# Reading the interface of a minibinder for an SH3b domain protein

The starting design was a 63-residue minibinder with two helices joined by a loop. It lay against an SH3b domain-containing protein from Cyanophyceae.

Target sequence: MKPKFCEFTTLAWVASPLIALFWGLPSQAQNCNYFLGKAVGGQNVFVNLCSIERINNRSVNFTYSLENERISSQANCAAWSWTTFPEQAVNYPQSQATEDLMKVVCTAPSFTPGTSLAVVFDPPSNVRNRPNGEVLCTVREFRAIQLQAGMASGREWYPTNACGTPGFIHRSQIRFN

Starting binder sequence: MTLEFTPEEEAIVRRLFESDNPPPADDRTPEEDAVIRKILENFRRILDSSAEARRARRSRAAR

Predicted complex (target, then binder):
Amino acid sequence: MKPKFCEFTTLAWVASPLIALFWGLPSQAQNCNYFLGKAVGGQNVFVNLCSIERINNRSVNFTYSLENERISSQANCAAWSWTTFPEQAVNYPQSQATEDLMKVVCTAPSFTPGTSLAVVFDPPSNVRNRPNGEVLCTVREFRAIQLQAGMASGREWYPTNACGTPGFIHRSQIRFN
Amino acid sequence: MTLEFTPEEEAIVRRLFESDNPPPADDRTPEEDAVIRKILENFRRILDSSAEARRARRSRAAR
Repeated sequence: MKPKFCEFTTLAWVASPLIALFWGLPSQAQNCNYFLGKAVGGQNVFVNLCSIERINNRSVNFTYSLENERISSQANCAAWSWTTFPEQAVNYPQSQATEDLMKVVCTAPSFTPGTSLAVVFDPPSNVRNRPNGEVLCTVREFRAIQLQAGMASGREWYPTNACGTPGFIHRSQIRFN
Repeated sequence: MTLEFTPEEEAIVRRLFESDNPPPADDRTPEEDAVIRKILENFRRILDSSAEARRARRSRAAR
């Protein structure tokens, strides 16, 4: 009489059903406004992460908001200033919020179709060769980084080229808005 | 450039990228490593194609 051997391996790790069928679908259009803090006048400052487009090493186009006013702008990253339109006024940061505006805008890489921006908001932040894997490099400053587009907010790990080669950064290290 | 996954690959993506507690790197299967490589290769292709486009734009601007 053989003893009945019942080893049930329960699949206790059921993955979330939230995986999109199409990895690369864009999601940045939902909310691209990243809160930076208050300007000198007390207005809330937001940068539109989806509006940031590098022209060259010095010049970056972007839109930001003071309270509810949307402002089209071009940064001069060598002068650490930005010009607002249509009035063509040159502005210099006078608050932490506008200093951080310049940091985000001026660290943004050149536009690449199929990518989007996120902010490393509380460095140091590790970038790894695989989810939960070996560290490739560490982002050590508040800045914009580039991710593969279609990054729904439900994922835990995001592909990034922040190290100069593709790697992964954990959701807790970045903000999209 | 949409990256597409088979049903088996989608299960791996959910386990590795959407779980609060992904398996340790030491316990990865060859199939999991292949999915990770597929994602990184696709992103590398996106980045490489963009570098070619930027070079072409600079060449046109210099004219």

All structures here were predicted, and every statement about binding rests on computed assessments of their interfaces, with nothing measured.

From the binder's first helix, F17 packed on target P131, W157 and F168. In the loop, binder R28 lay against target R130, which also formed a salt bridge with binder D33. The second helix laid I36, I39, L40 and F43 across a target surface that included P159, P166 and F168, and its far end reached target S110 and T112. Each round made substitutions in the running best and was compared with it.

## The first helix and its surroundings

Round 1, S19R, gave a predicted loss. Binder S19, in the loop after the first helix, had only grazed target E156. Arginine might seem a natural partner for that glutamate, but the variant could not be placed reliably, so the cause remained unclear.

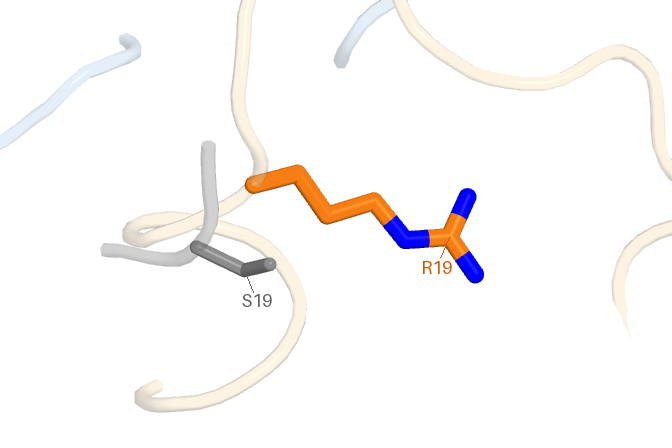
Close-up of S19R, with no target residue near enough to draw; close-ups show the old side chain in gray, the new one in orange and target residues in blue. Throughout, dashed lines are the polar contacts of just the one model drawn; only those that persist from model to model count as bonds in the text.

In round 2, R14K left computed binding about the same. Neither side chain at this first-helix position made lasting contact with the target, and the positive charge was preserved. The starting design remained the running best.

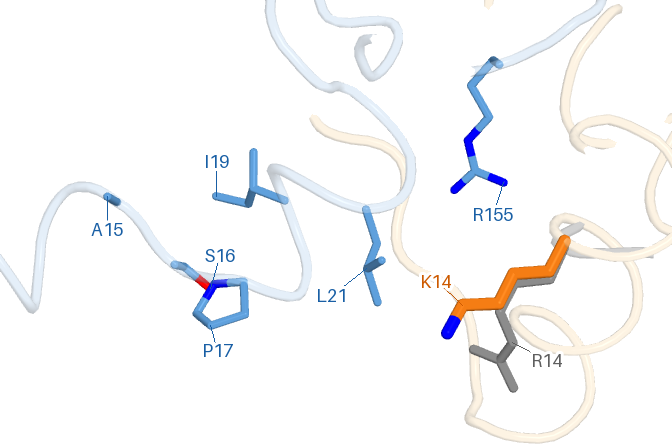
R14K, with target A15, S16, P17, I19, L21 and R155.

Computed binding went down with R14M/R44L in round 3. Binder R14 had no stable partner, while R44, on the second helix, had rested on target P166. Both positions lost a charge, but with no dependable pose and two simultaneous changes, neither could be singled out.

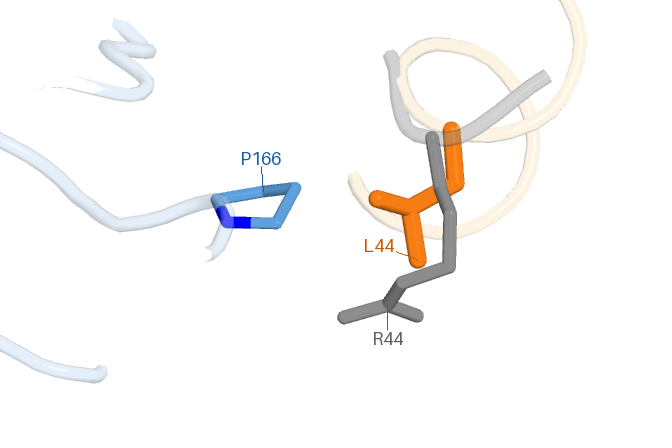
R44L beside target P166, with the variant laid onto the earlier design's pose.

Round 4 tried R15Y, which was predicted to be damaging. The original first-helix arginine had no consistent target contact, and the tyrosine variant's placement was uncertain, leaving the loss unexplained.

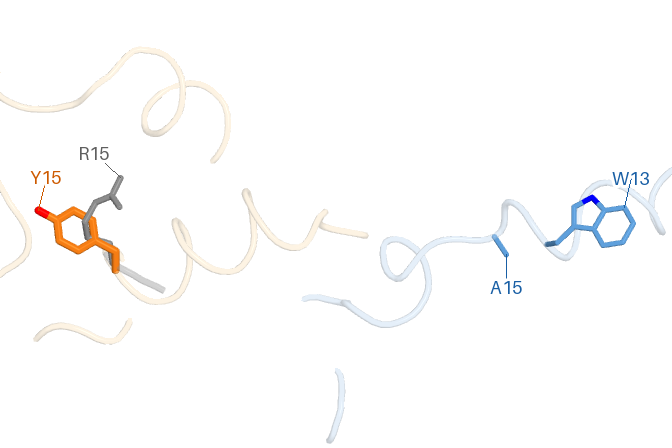
R15Y, with target W13 and A15.

R15I, in round 5, was predicted to be tolerated, though it was not carried forward. Isoleucine made no lasting contact either. Losing the positive charge was therefore unlikely, by itself, to account for the tyrosine result.

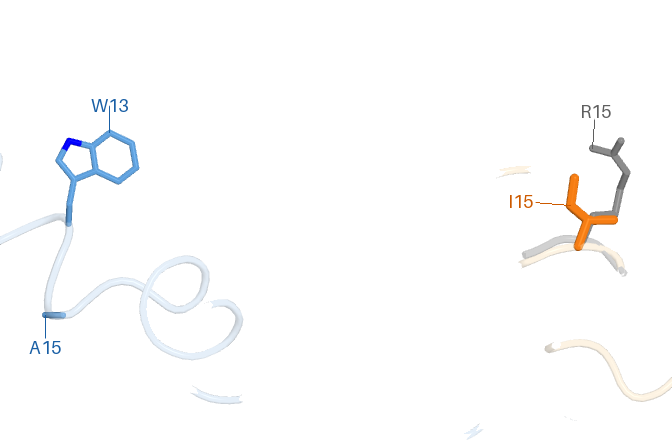
R15I, with target W13 and A15.

## Around target F168 and R130

With I39F in round 6, predicted affinity decreased. Binder I39, on the second helix, had packed on target P159 and F168. A phenyl ring may have been too bulky there, although no trustworthy pose emerged to show a clash.

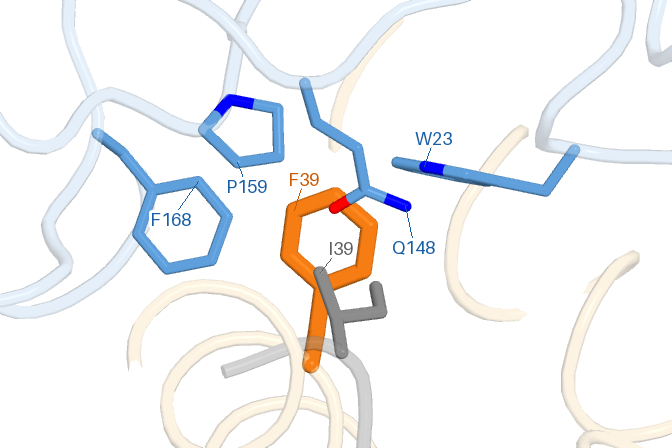
I39F laid onto the earlier design's pose, with target W23, Q148, P159 and F168.

Round 7 brought a predicted gain with R28F, which became the running best. The binder's loop arginine had pressed against target R130, putting two positive charges together. Phenylalanine kept the packing without the repulsion, a likely reason for the gain, and aromatic rings generally sit well against arginine. Elsewhere, binder I46 lost contact with target G114.

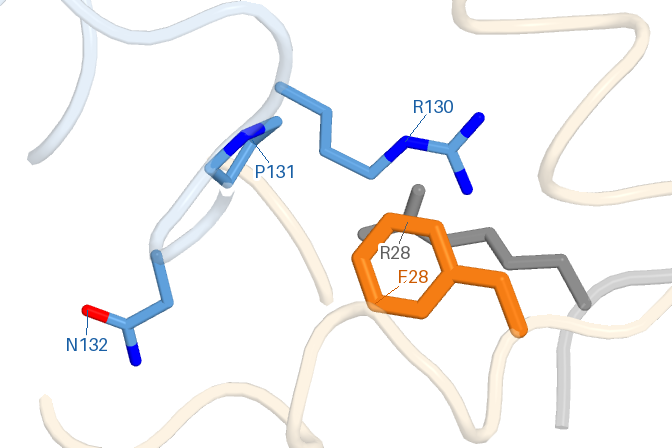
R28F, with target R130, P131 and N132.

## Along the second helix

The L47G variant of round 8 was predicted to bind more weakly. Binder L47 had packed on target N161, and glycine held no such contact. A new hydrogen bond between binder N42 and target Q148 apparently did not make up for it.

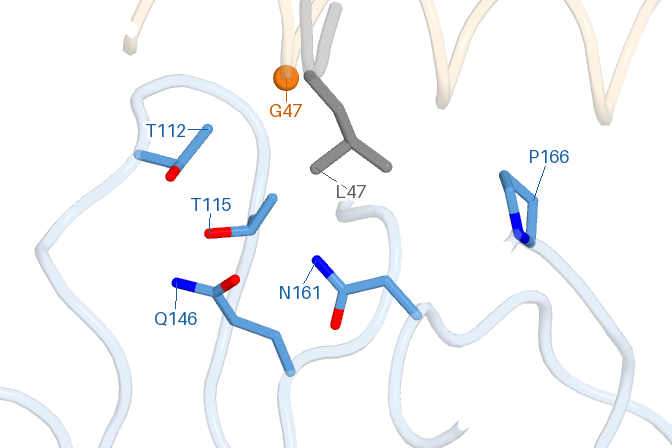
L47G, with target T112, T115, Q146, N161 and P166.

Round 9, I39E, also produced a predicted loss. The binder's glutamate hydrogen-bonded to target Q148 and formed a salt bridge with R155, but gave up the isoleucine's packing on F168. Binder F17 shifted from target W157 to R155, and binder F43 and R44 both came off target P166. The new polar contacts seem to have been a poor trade for the nonpolar packing.

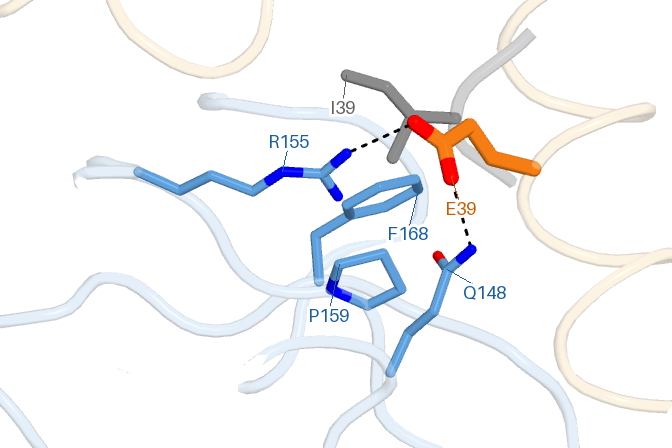
I39E, with target Q148, R155, P159 and F168.

Computed binding fell with I39A in round 10. Alanine lost target F168 and only brushed Q148. Binder I46 gained packing on target G114 and Q148, but binder F17 lost target W157 and binder A25 lost target R130. With larger, charged and smaller replacements all faring worse, position 39 appeared to suit a medium-sized aliphatic side chain.

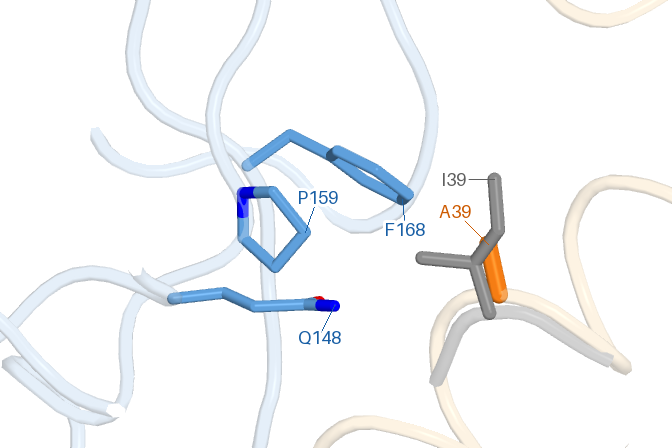
I39A, with target Q148, P159 and F168.

In round 11, I36T was predicted to be advantageous and joined R28F in the running best. Binder I36 had touched target R130, P131 and F168; threonine, similarly branched but smaller and more polar, kept R130 and F168. Binder E18 gained a salt bridge with target R155, binder I46 packed on target G114 and Q148, and binder D20 was no longer close to the like charge of target E156. The benefit may have come from this wider resettling.

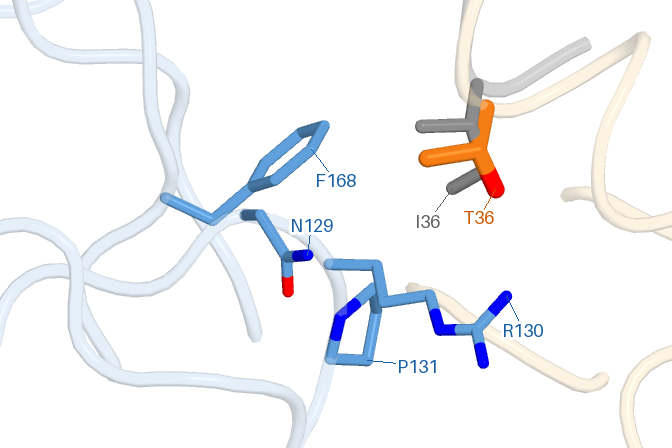
I36T, with target N129, R130, P131 and F168.

## The binder's N-terminal loop

Predicted affinity was essentially unchanged by L3I in round 12, and the running best stayed as it was. Neither isomer held a contact with the target. A distant hydrogen bond, from binder R54 to the backbone of target F111, disappeared at no evident cost.

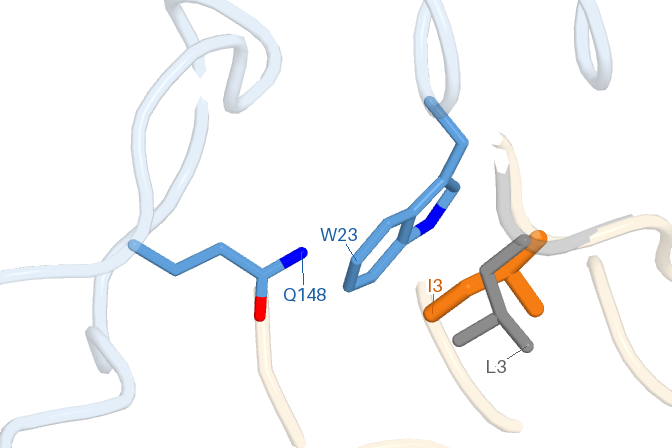
L3I, with target W23 and Q148 and the old binder laid onto the new pose.

## From target N161 toward T112

Round 13, L47Q, caused a large predicted loss. Glutamine still packed on target N161, but binder E18 lost its salt bridge with target R155 and binder I46 lost target G114. Together with the glycine result, this suggested that position 47 needed nonpolar bulk, although the contacts did not fully explain the size of the drop.

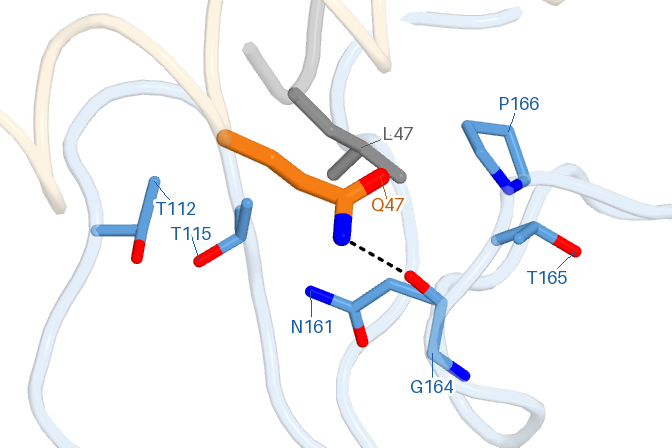
L47Q, with target T112, T115, N161, G164, T165 and P166.

D20G/F43W, in round 14, was predicted to bind far more weakly, and its pose was unreliable. Binder D20 had only skimmed target E156, whereas F43 had nestled among target T115, L147, Q148, P159, T160, N161 and P166. Tryptophan may have overfilled that site, but a more flexible loop from the glycine could also have contributed.

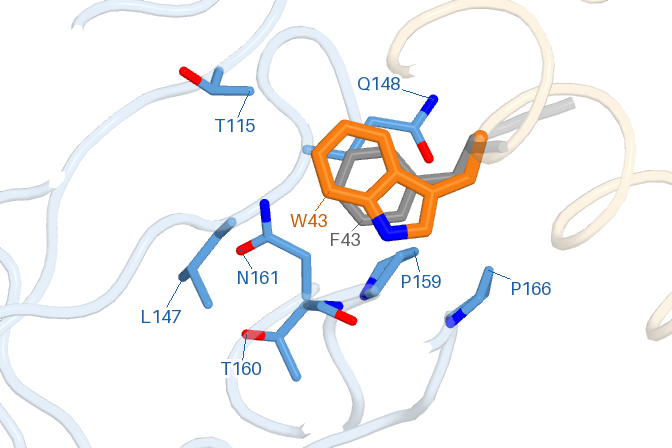
F43W, with target T115, L147, Q148, P159, T160, N161 and P166.

Computed binding went up in round 15 with L3I/S50G, and both substitutions entered the running best. Binder I3 now lightly touched target W23. On the second helix, S50 had packed on target T112 and hydrogen-bonded to the backbone of P113, while glycine merely grazed T112. Binder R54 gained packing on target S110, and binder F43 lost target T115. Since L3I alone had been neutral, the gain probably involved S50G, perhaps by letting the helix settle differently, but S50G was never tried alone.

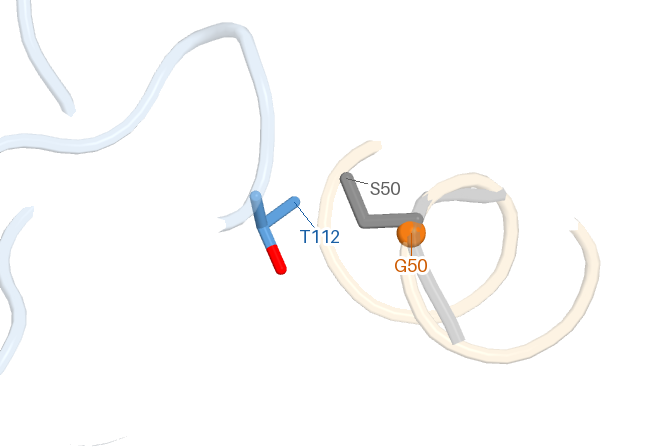
S50G beside target T112, with the old binder laid onto the new pose.

In round 16, R58A made no appreciable difference to computed binding and was not kept. Near the end of the binder's second helix, neither arginine nor alanine engaged the target steadily.

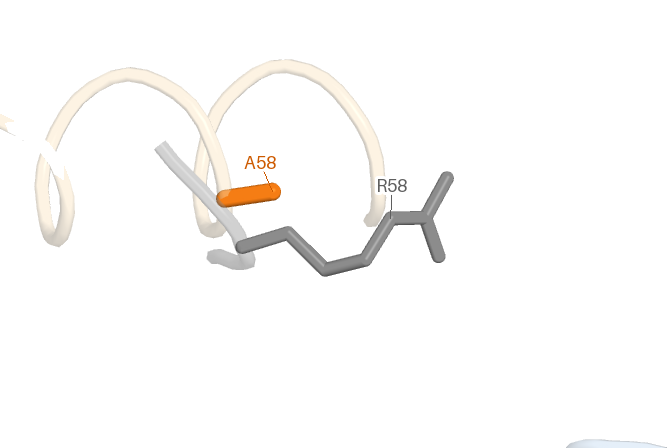
R58A, with no target residue close enough to draw.

## What this target wants

The best design overall came from round 15 and carried L3I/R28F/I36T/S50G. It had a confidently modelled interface and was predicted to bind far more tightly than the start.

Final binder sequence: MTIEFTPEEEAIVRRLFESDNPPPADDFTPEEDAVTRKILENFRRILDSGAEARRARRSRAAR

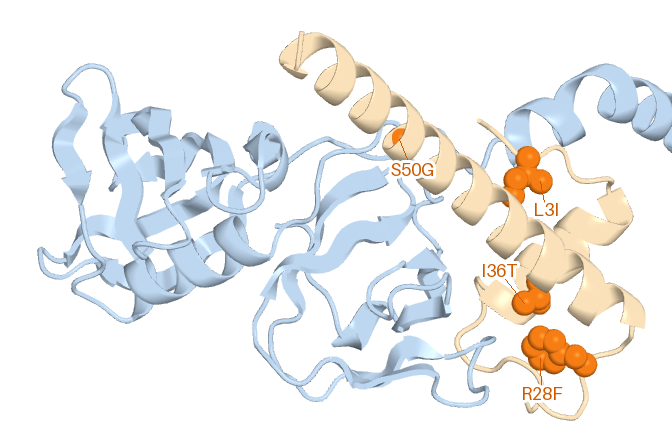
The whole final complex, with the target in pale blue, the binder in pale orange and side chains that differ from the start as orange spheres.

The predictions favored a largely nonpolar second-helix face, with binder I39 and L40 on target F168, F43 in the site around target P159 and P166, and L47 on target N161. At target R130, they favored a neutral aromatic at binder position 28 and threonine over isoleucine at 36. Glycine suited position 50, at least alongside I3.

Other contacts in the final model were never varied, so their ideal side chains remained open. Binder F17 packed on target P131, R155 and F168 and made backbone hydrogen bonds with E156 and W157. Binder D33 and E18 paired with target R130 and R155, respectively, binder F5 and V13 met target W23, and binder R54 reached target S110 through T112.

The predictions argued against a positive charge at binder position 28, against enlarging, shrinking or charging I39, and against replacing L47 with glycine or a polar side chain. Less certainly, they discouraged arginine at 19, tyrosine at 15, and the pairs R14M/R44L and D20G/F43W. On this surface, preserving nonpolar packing and relieving like-charge contacts appeared to matter more than adding hydrogen bonds.